Student: The target is a DUF3310 domain-containing protein.

Target sequence: MKEKSYEQVLEEFNDVDKINNPSHYKGKFGLEAIEVVKNFAFGLEGIEGFYWGNAIKYMLRFQKKNGLEDLKKARKNLDWLIEEMENEE

Starting minibinder sequence: PVDEEEIFLIIFEKIKEMKKNGETVTQEDLDRLFESLEFAVEVIESKGKVDLLKELLRVMPLKEAIDAMEKFKKKNQ

Backbone model:
Amino acid sequence: MKEKSYEQVLEEFNDVDKINNPSHYKGKFGLEAIEVVKNFAFGLEGIEGFYWGNAIKYMLRFQKKNGLEDLKKARKNLDWLIEEMENEE
Amino acid sequence: PVDEEEIFLIIFEKIKEMKKNGETVTQEDLDRLFESLEFAVEVIESKGKVDLLKELLRVMPLKEAIDAMEKFKKKNQ
Repeated sequence: MKEKSYEQVLEEFNDVDKINNPSHYKGKFGLEAIEVVKNFAFGLEGIEGFYWGNAIKYMLRFQKKNGLEDLKKARKNLDWLIEEMENEE
Repeated sequence: PVDEEEIFLIIFEKIKEMKKNGETVTQEDLDRLFESLEFAVEVIESKGKVDLLKELLRVMPLKEAIDAMEKFKKKNQ
């Protein structure tokens, strides 16, 4: 009851001023990181697909963005994916 | 600096809620999510409004939040 309504939050989000974004999303041959993720996503869904996609994204962009921090994030998401798969056995 | 982990935890909880309700977050949903979220985080981070993005993700069903972020990306291109 004390939080903003759905409509208020959506309006505030849509009002955020635009800026140009950096082009670090593209690899040296013009592929974006998300295109690579989509190309190899063969059927993982739900939380497993989410963890996998995060891990791959961090692995693909660390050299252009956050370096070691992105590698640590990739490792964390991979660990979470592995744990999820182990629990399904 | 943006703590992407908090954003991802919110999304993780949403995915779990959908599974409990018998809904599947498909690979197509995930593709849309990854494309739109990365753009939204980059823009919102540059404006110092990360709490607004977190609130959007909390108050909306996940698929509607994805729709909103896709429209946001389109307006910025």

All structures and binding effects here are computed, not measured in experiments.

Which direction does binding move with E35F?

Tutor: Nowhere; predicted binding stays about flat. Glu35, in the binder's second helix, touches target Ile34 and forms a salt bridge with Lys38. Phenylalanine lies against both, so added nonpolar contact may offset the lost charge pair. The starting design remains our template, the one we build on.

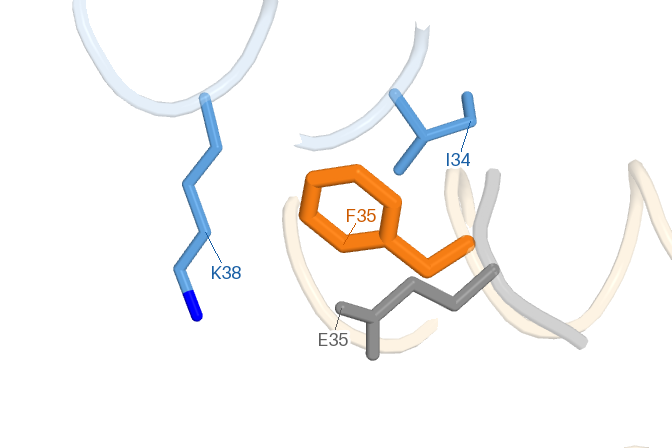
E35F beside target Ile34 and Lys38, with the old side chain gray, the new one orange and target residues blue. In every panel, a dashed line is a polar contact in that particular model; a bond that most other predictions lack is treated as absent in the text.

Student: Can I order I44M without worrying about losing binding?

Tutor: Yes, binding is predicted to improve. At binder position 44, in helix 2, both isoleucine and methionine rest against target Phe13 and Val16. The longer, more flexible methionine may fit this hydrophobic patch better, though the contacts alone don't explain the gain. This candidate becomes the template.

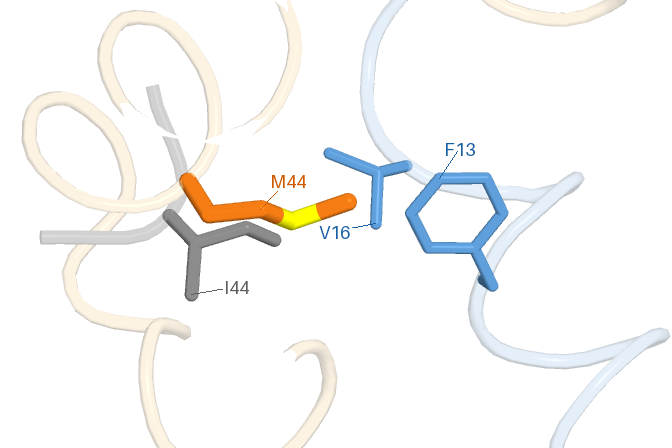
I44M with target Phe13 and Val16.

Student: Could you tell me whether L30F improves affinity?

Tutor: No, predicted affinity is steady. Binder Leu30, in helix 2, touches target Glu45, Gly49 and Phe50. Phenylalanine keeps Gly49 and Phe50 but gives up Glu45, while binder Ile15 loses touch with Phe50. The site seems to accept a larger hydrophobic group without rewarding it, so Leu30 stays.

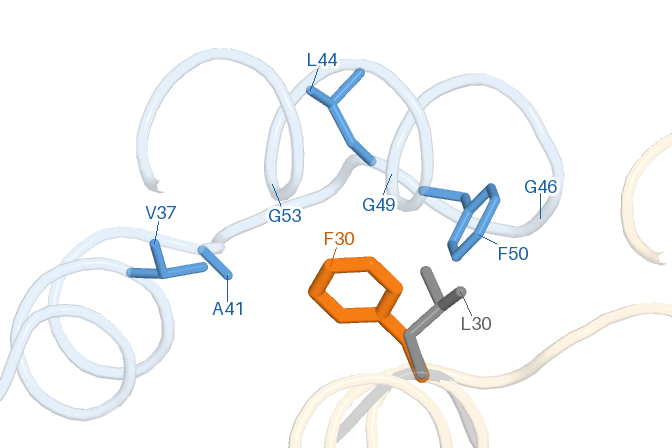
L30F among target residues including Gly46, Gly49 and Phe50.

Student: Which way does binding go with L53R?

Tutor: Sharply downward, in the prediction. Binder Leu53, in helix 3, only grazes target Phe13, and the arginine candidate cannot be placed reliably on the target. A long, charged side chain may disturb the binder's own packing next to a hydrophobic part of the interface. We keep leucine.

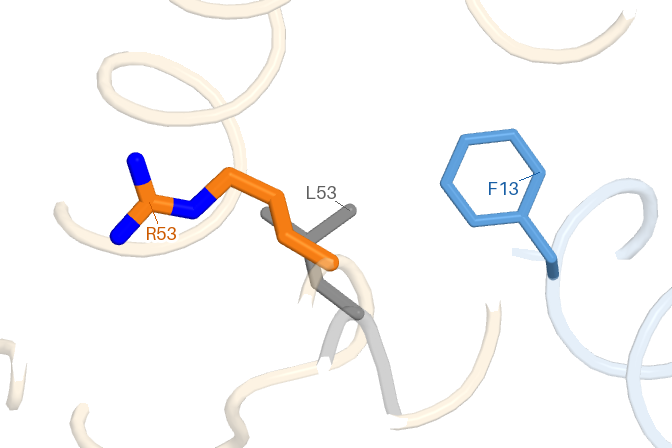
L53R laid onto the template's pose, near target Phe13.

Student: Can I make E35L without losing binding?

Tutor: Yes, binding is expected to hold steady. Binder Glu35 gives up its salt bridge to target Lys38, and leucine leans on target Ile34 instead. As with phenylalanine, exchanging a charge pair for nonpolar contact looks like an even trade. The template is unchanged.

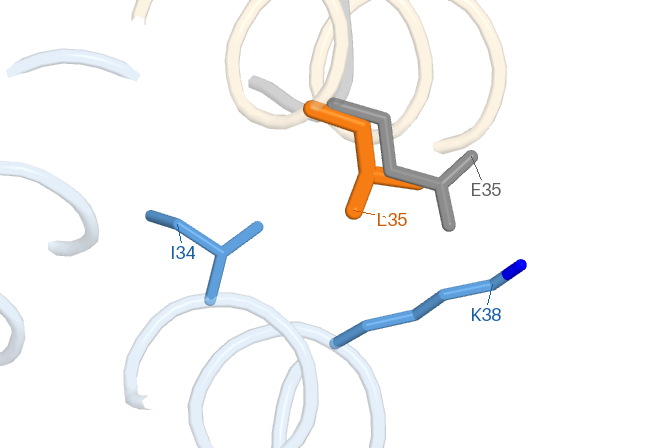
E35L with target Ile34 and Lys38.

Student: Does L52V improve the binder's affinity?

Tutor: No, predicted affinity drops. Binder Leu52, in helix 3, sits against target Glu12 and Phe13. Valine is shorter and less comfortable in a helix, either of which could weaken that packing, but its bound arrangement is too uncertain to show new contacts. Leu52 stays.

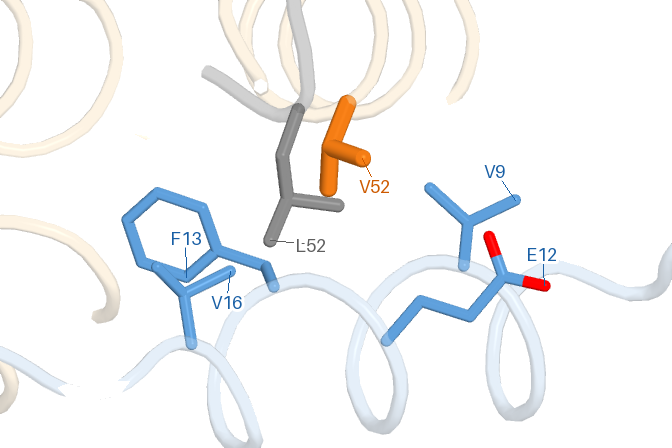
L52V with target Val9, Glu12, Phe13 and Val16.

Student: Which direction does binding move with L30F and E35Q together?

Tutor: It stays about level in the prediction. In binder helix 2, Phe30 retains target Phe50 but loses Glu45 and Gly49, and Gln35 touches target Ile34 in place of the salt bridge to Lys38. Binder Glu5 and Phe8 pick up target Trp80, which may compensate. Neither mutation is carried forward.

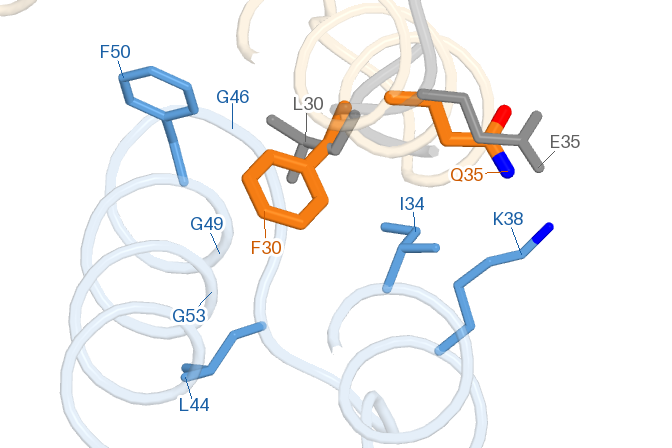
L30F and E35Q with target residues including Ile34, Lys38, Gly49 and Phe50.

Student: Can I order I11T with E35N and expect to keep binding?

Tutor: No, predicted binding falls steeply. Binder Ile11, in helix 1, normally touches target Phe50, while Glu35 pairs with target Lys38; this candidate has no dependable bound model. Other replacements at position 35 are tolerated, which casts suspicion on the smaller, more polar threonine. But asparagine is also a poor helix former, so neither mutation can be blamed alone. We take neither.

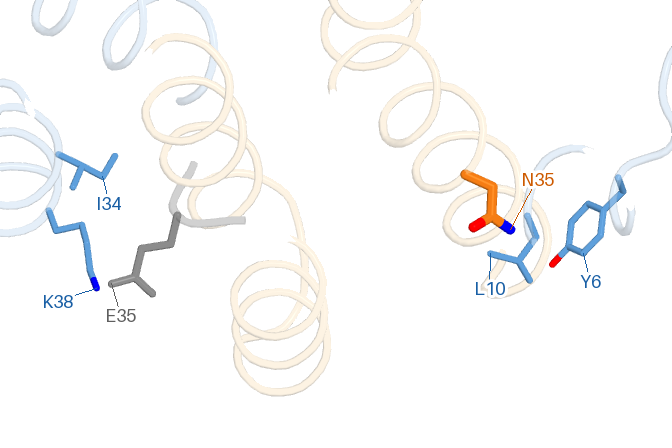
E35N laid onto the template's pose, with target Tyr6, Leu10, Ile34 and Lys38.

Student: Would A40G raise affinity?

Tutor: No, computed affinity drops a great deal. The methyl group of binder Ala40, in helix 2, meets target Phe13. Glycine removes that group and makes the backbone more flexible, so it probably costs both packing and helix stability. How this candidate would sit on the target is unclear, and alanine stays.

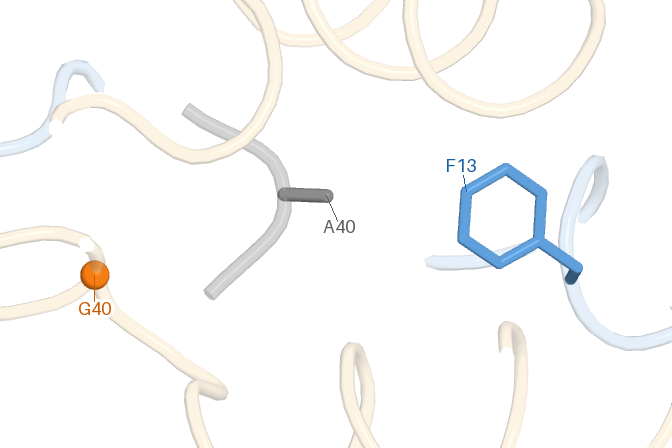
A40G laid onto the template's pose, beside target Phe13.

Student: Where does binding go with F8L plus E55D?

Tutor: Nowhere much, according to the prediction. Binder Phe8, in helix 1, contacts target Phe50, Asn54 and Tyr58; leucine keeps the aromatic partners and loses Asn54. In binder helix 3, Asp55 touches target Val9 just as glutamate does. Both mutations preserve the side chain's general character, which may be why little changes. The template stands.

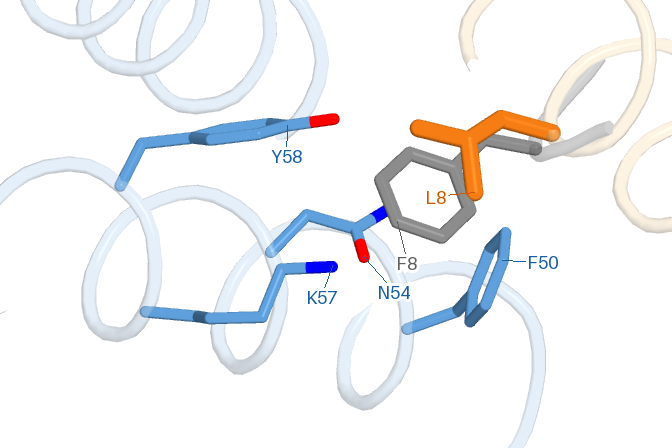
F8L with target Phe50, Asn54, Lys57 and Tyr58.

Student: Can I introduce L33P without giving up binding?

Tutor: No, binding is predicted to drop. Binder Leu33, within helix 2, helps cover target Phe50. Proline lacks the backbone hydrogen-bond donor a helix needs and may kink this stretch, although there is no trustworthy pose to confirm that. We keep Leu33.

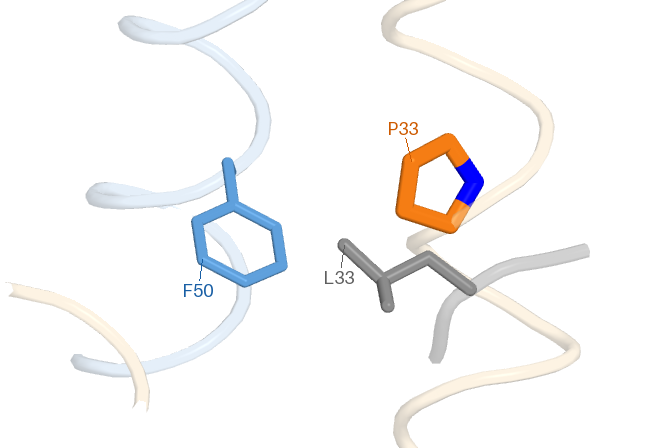
L33P beside target Phe50.

Student: Could you tell me whether F8D improves affinity?

Tutor: Yes, predicted affinity improves greatly. Where binder Phe8 simply rests against target Asn54 and Tyr58, aspartate hydrogen-bonds to both, and it still touches Phe50. Binder Phe34 also gains contact with Asn54. Since the Leu8 candidate shows no gain, the benefit probably comes from satisfying the target's amide and hydroxyl groups, beyond just removing a bulky ring. F8D joins I44M in the template.

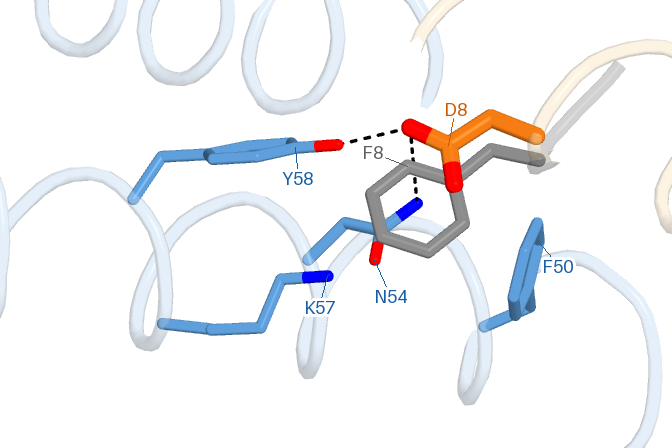
F8D with target Phe50, Asn54, Lys57 and Tyr58.

Student: Which direction does binding move with V2L?

Tutor: Predicted binding stays flat. Binder Val2, in the loop before helix 1, has at most a fleeting contact with target Lys73, and leucine only brushes Glu69 and Lys73. A bigger hydrocarbon seems to offer these charged residues little, so the template keeps valine.

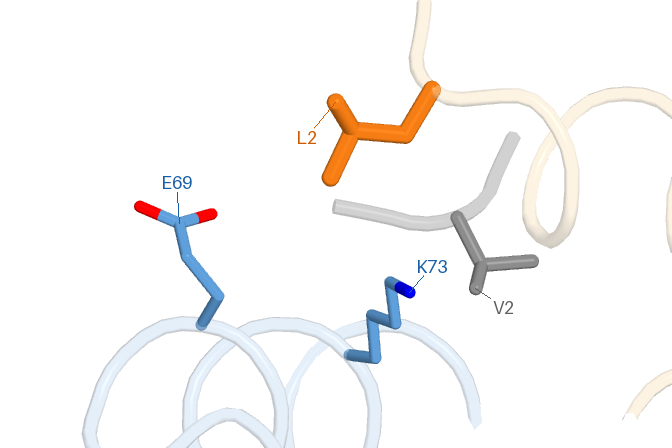
V2L near target Glu69 and Lys73, with the old binder laid onto the new pose.

Student: Can I order F12I without risking binding?

Tutor: Yes, binding is expected to improve. Binder Phe12, in helix 1, lies against target Ile47 and Tyr51. Isoleucine keeps both and also reaches Phe50 and Trp80, which suggests that a compact, branched side chain nestles among these rings better than another ring does. This candidate is the new template.

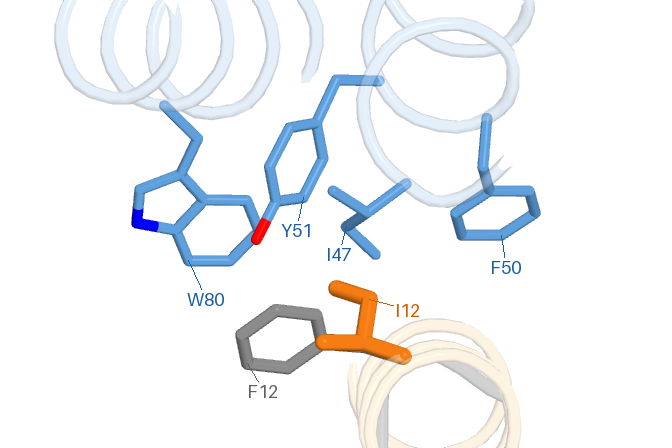
F12I with target Ile47, Phe50, Tyr51 and Trp80.

Student: Do V2D and S46R together improve affinity?

Tutor: Yes, modelled affinity improves. Neither Val2 nor Ser46 of the binder has a consistent partner in the template. Asp2 now forms a salt bridge with target Lys73, supplying the opposite charge that valine and leucine lack. Arg46, in helix 2, is long enough to lie along target Ile19 and hydrogen-bond to the loop backbone at Asn20 and Asn21. Some salt bridges disappear elsewhere, including binder Lys47 to target Asp17. The mutations' separate contributions are unknown, and both enter the template.

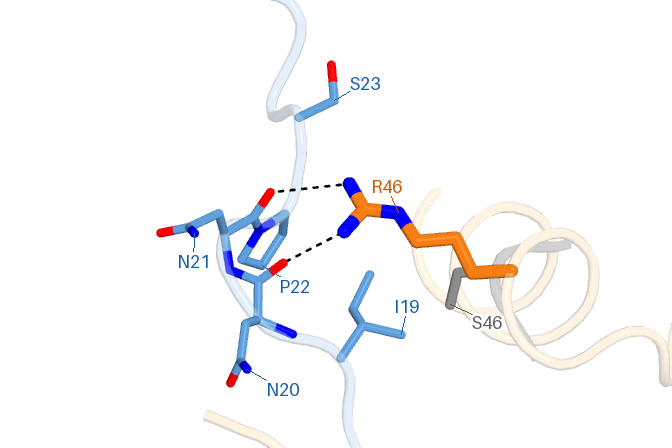
S46R with target Ile19, Asn20, Asn21, Pro22 and Ser23.

Student: Which way does binding move with V41S?

Tutor: Downward, in the prediction. Binder Val41, in helix 2, scarcely reaches target Lys65, whereas serine hydrogen-bonds to it. However, binder Glu4 loses its salt bridge to that same lysine, and binder Phe39 loses contact with target Pro22. The new bond may not repay those losses, so Val41 stays.

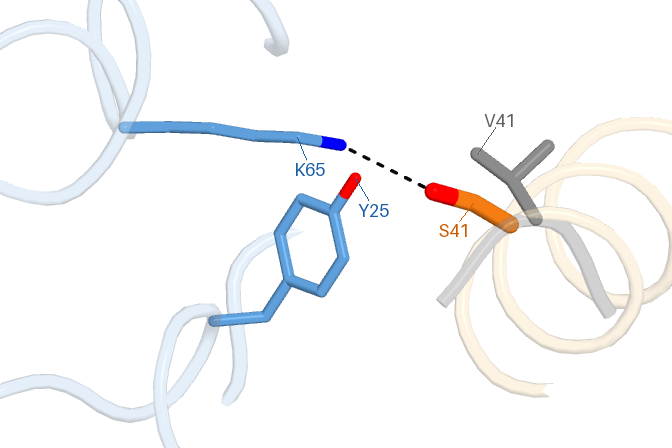
V41S with target Tyr25 and Lys65.

Student: Which design comes out best overall?

Tutor: The one carrying V2D, F8D, F12I, I44M and S46R. It is predicted to bind far better than the starting design, and its interface is modelled with confidence.

Its sequence is: PDDEEEIDLIIIEKIKEMKKNGETVTQEDLDRLFESLEFAVEVMERKGKVDLLKELLRVMPLKEAIDAMEKFKKKNQ

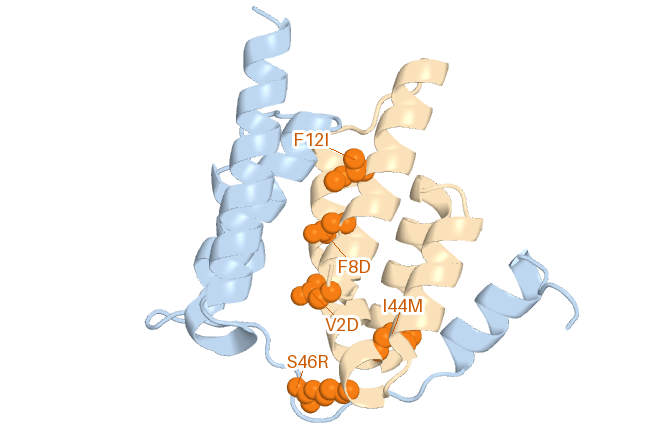
The whole final complex, with the target pale blue, the binder pale orange and the side chains that differ from the start as orange spheres.

Student: So what does this target want from a binder?

Tutor: The predictions favor well-fitted hydrophobic side chains around target Phe50 and Phe13. Binder Ile11, Ile12, Ile15, Leu30, Leu33 and Phe34 surround Phe50, while Met44, Leu52, Leu56 and Phe72 cover Phe13. Shape seems to matter more than bulk: isoleucine is preferred at 12 and methionine at 44, and a ring at 30 adds nothing.

Around those patches, they favor matched polar groups, most clearly aspartate at binder position 8, facing target Asn54 and Tyr58. The binder's acidic Asp2, Glu4 and Glu5 meet the target's basic Arg61, Lys65, Lys73 and Lys76, and binder Arg46 reaches the backbone of the target's loop, though Asp2 and Arg46 are supported only as a pair. Binder position 35 accepts several kinds of side chain.

The predictions argue against glycine at 40 or proline at 33 in the binder's second helix, against shortening Leu52 or putting arginine at 53, and against combining Thr11 with Asn35. They also disfavor serine at 41, where a new hydrogen bond comes with the loss of other contacts.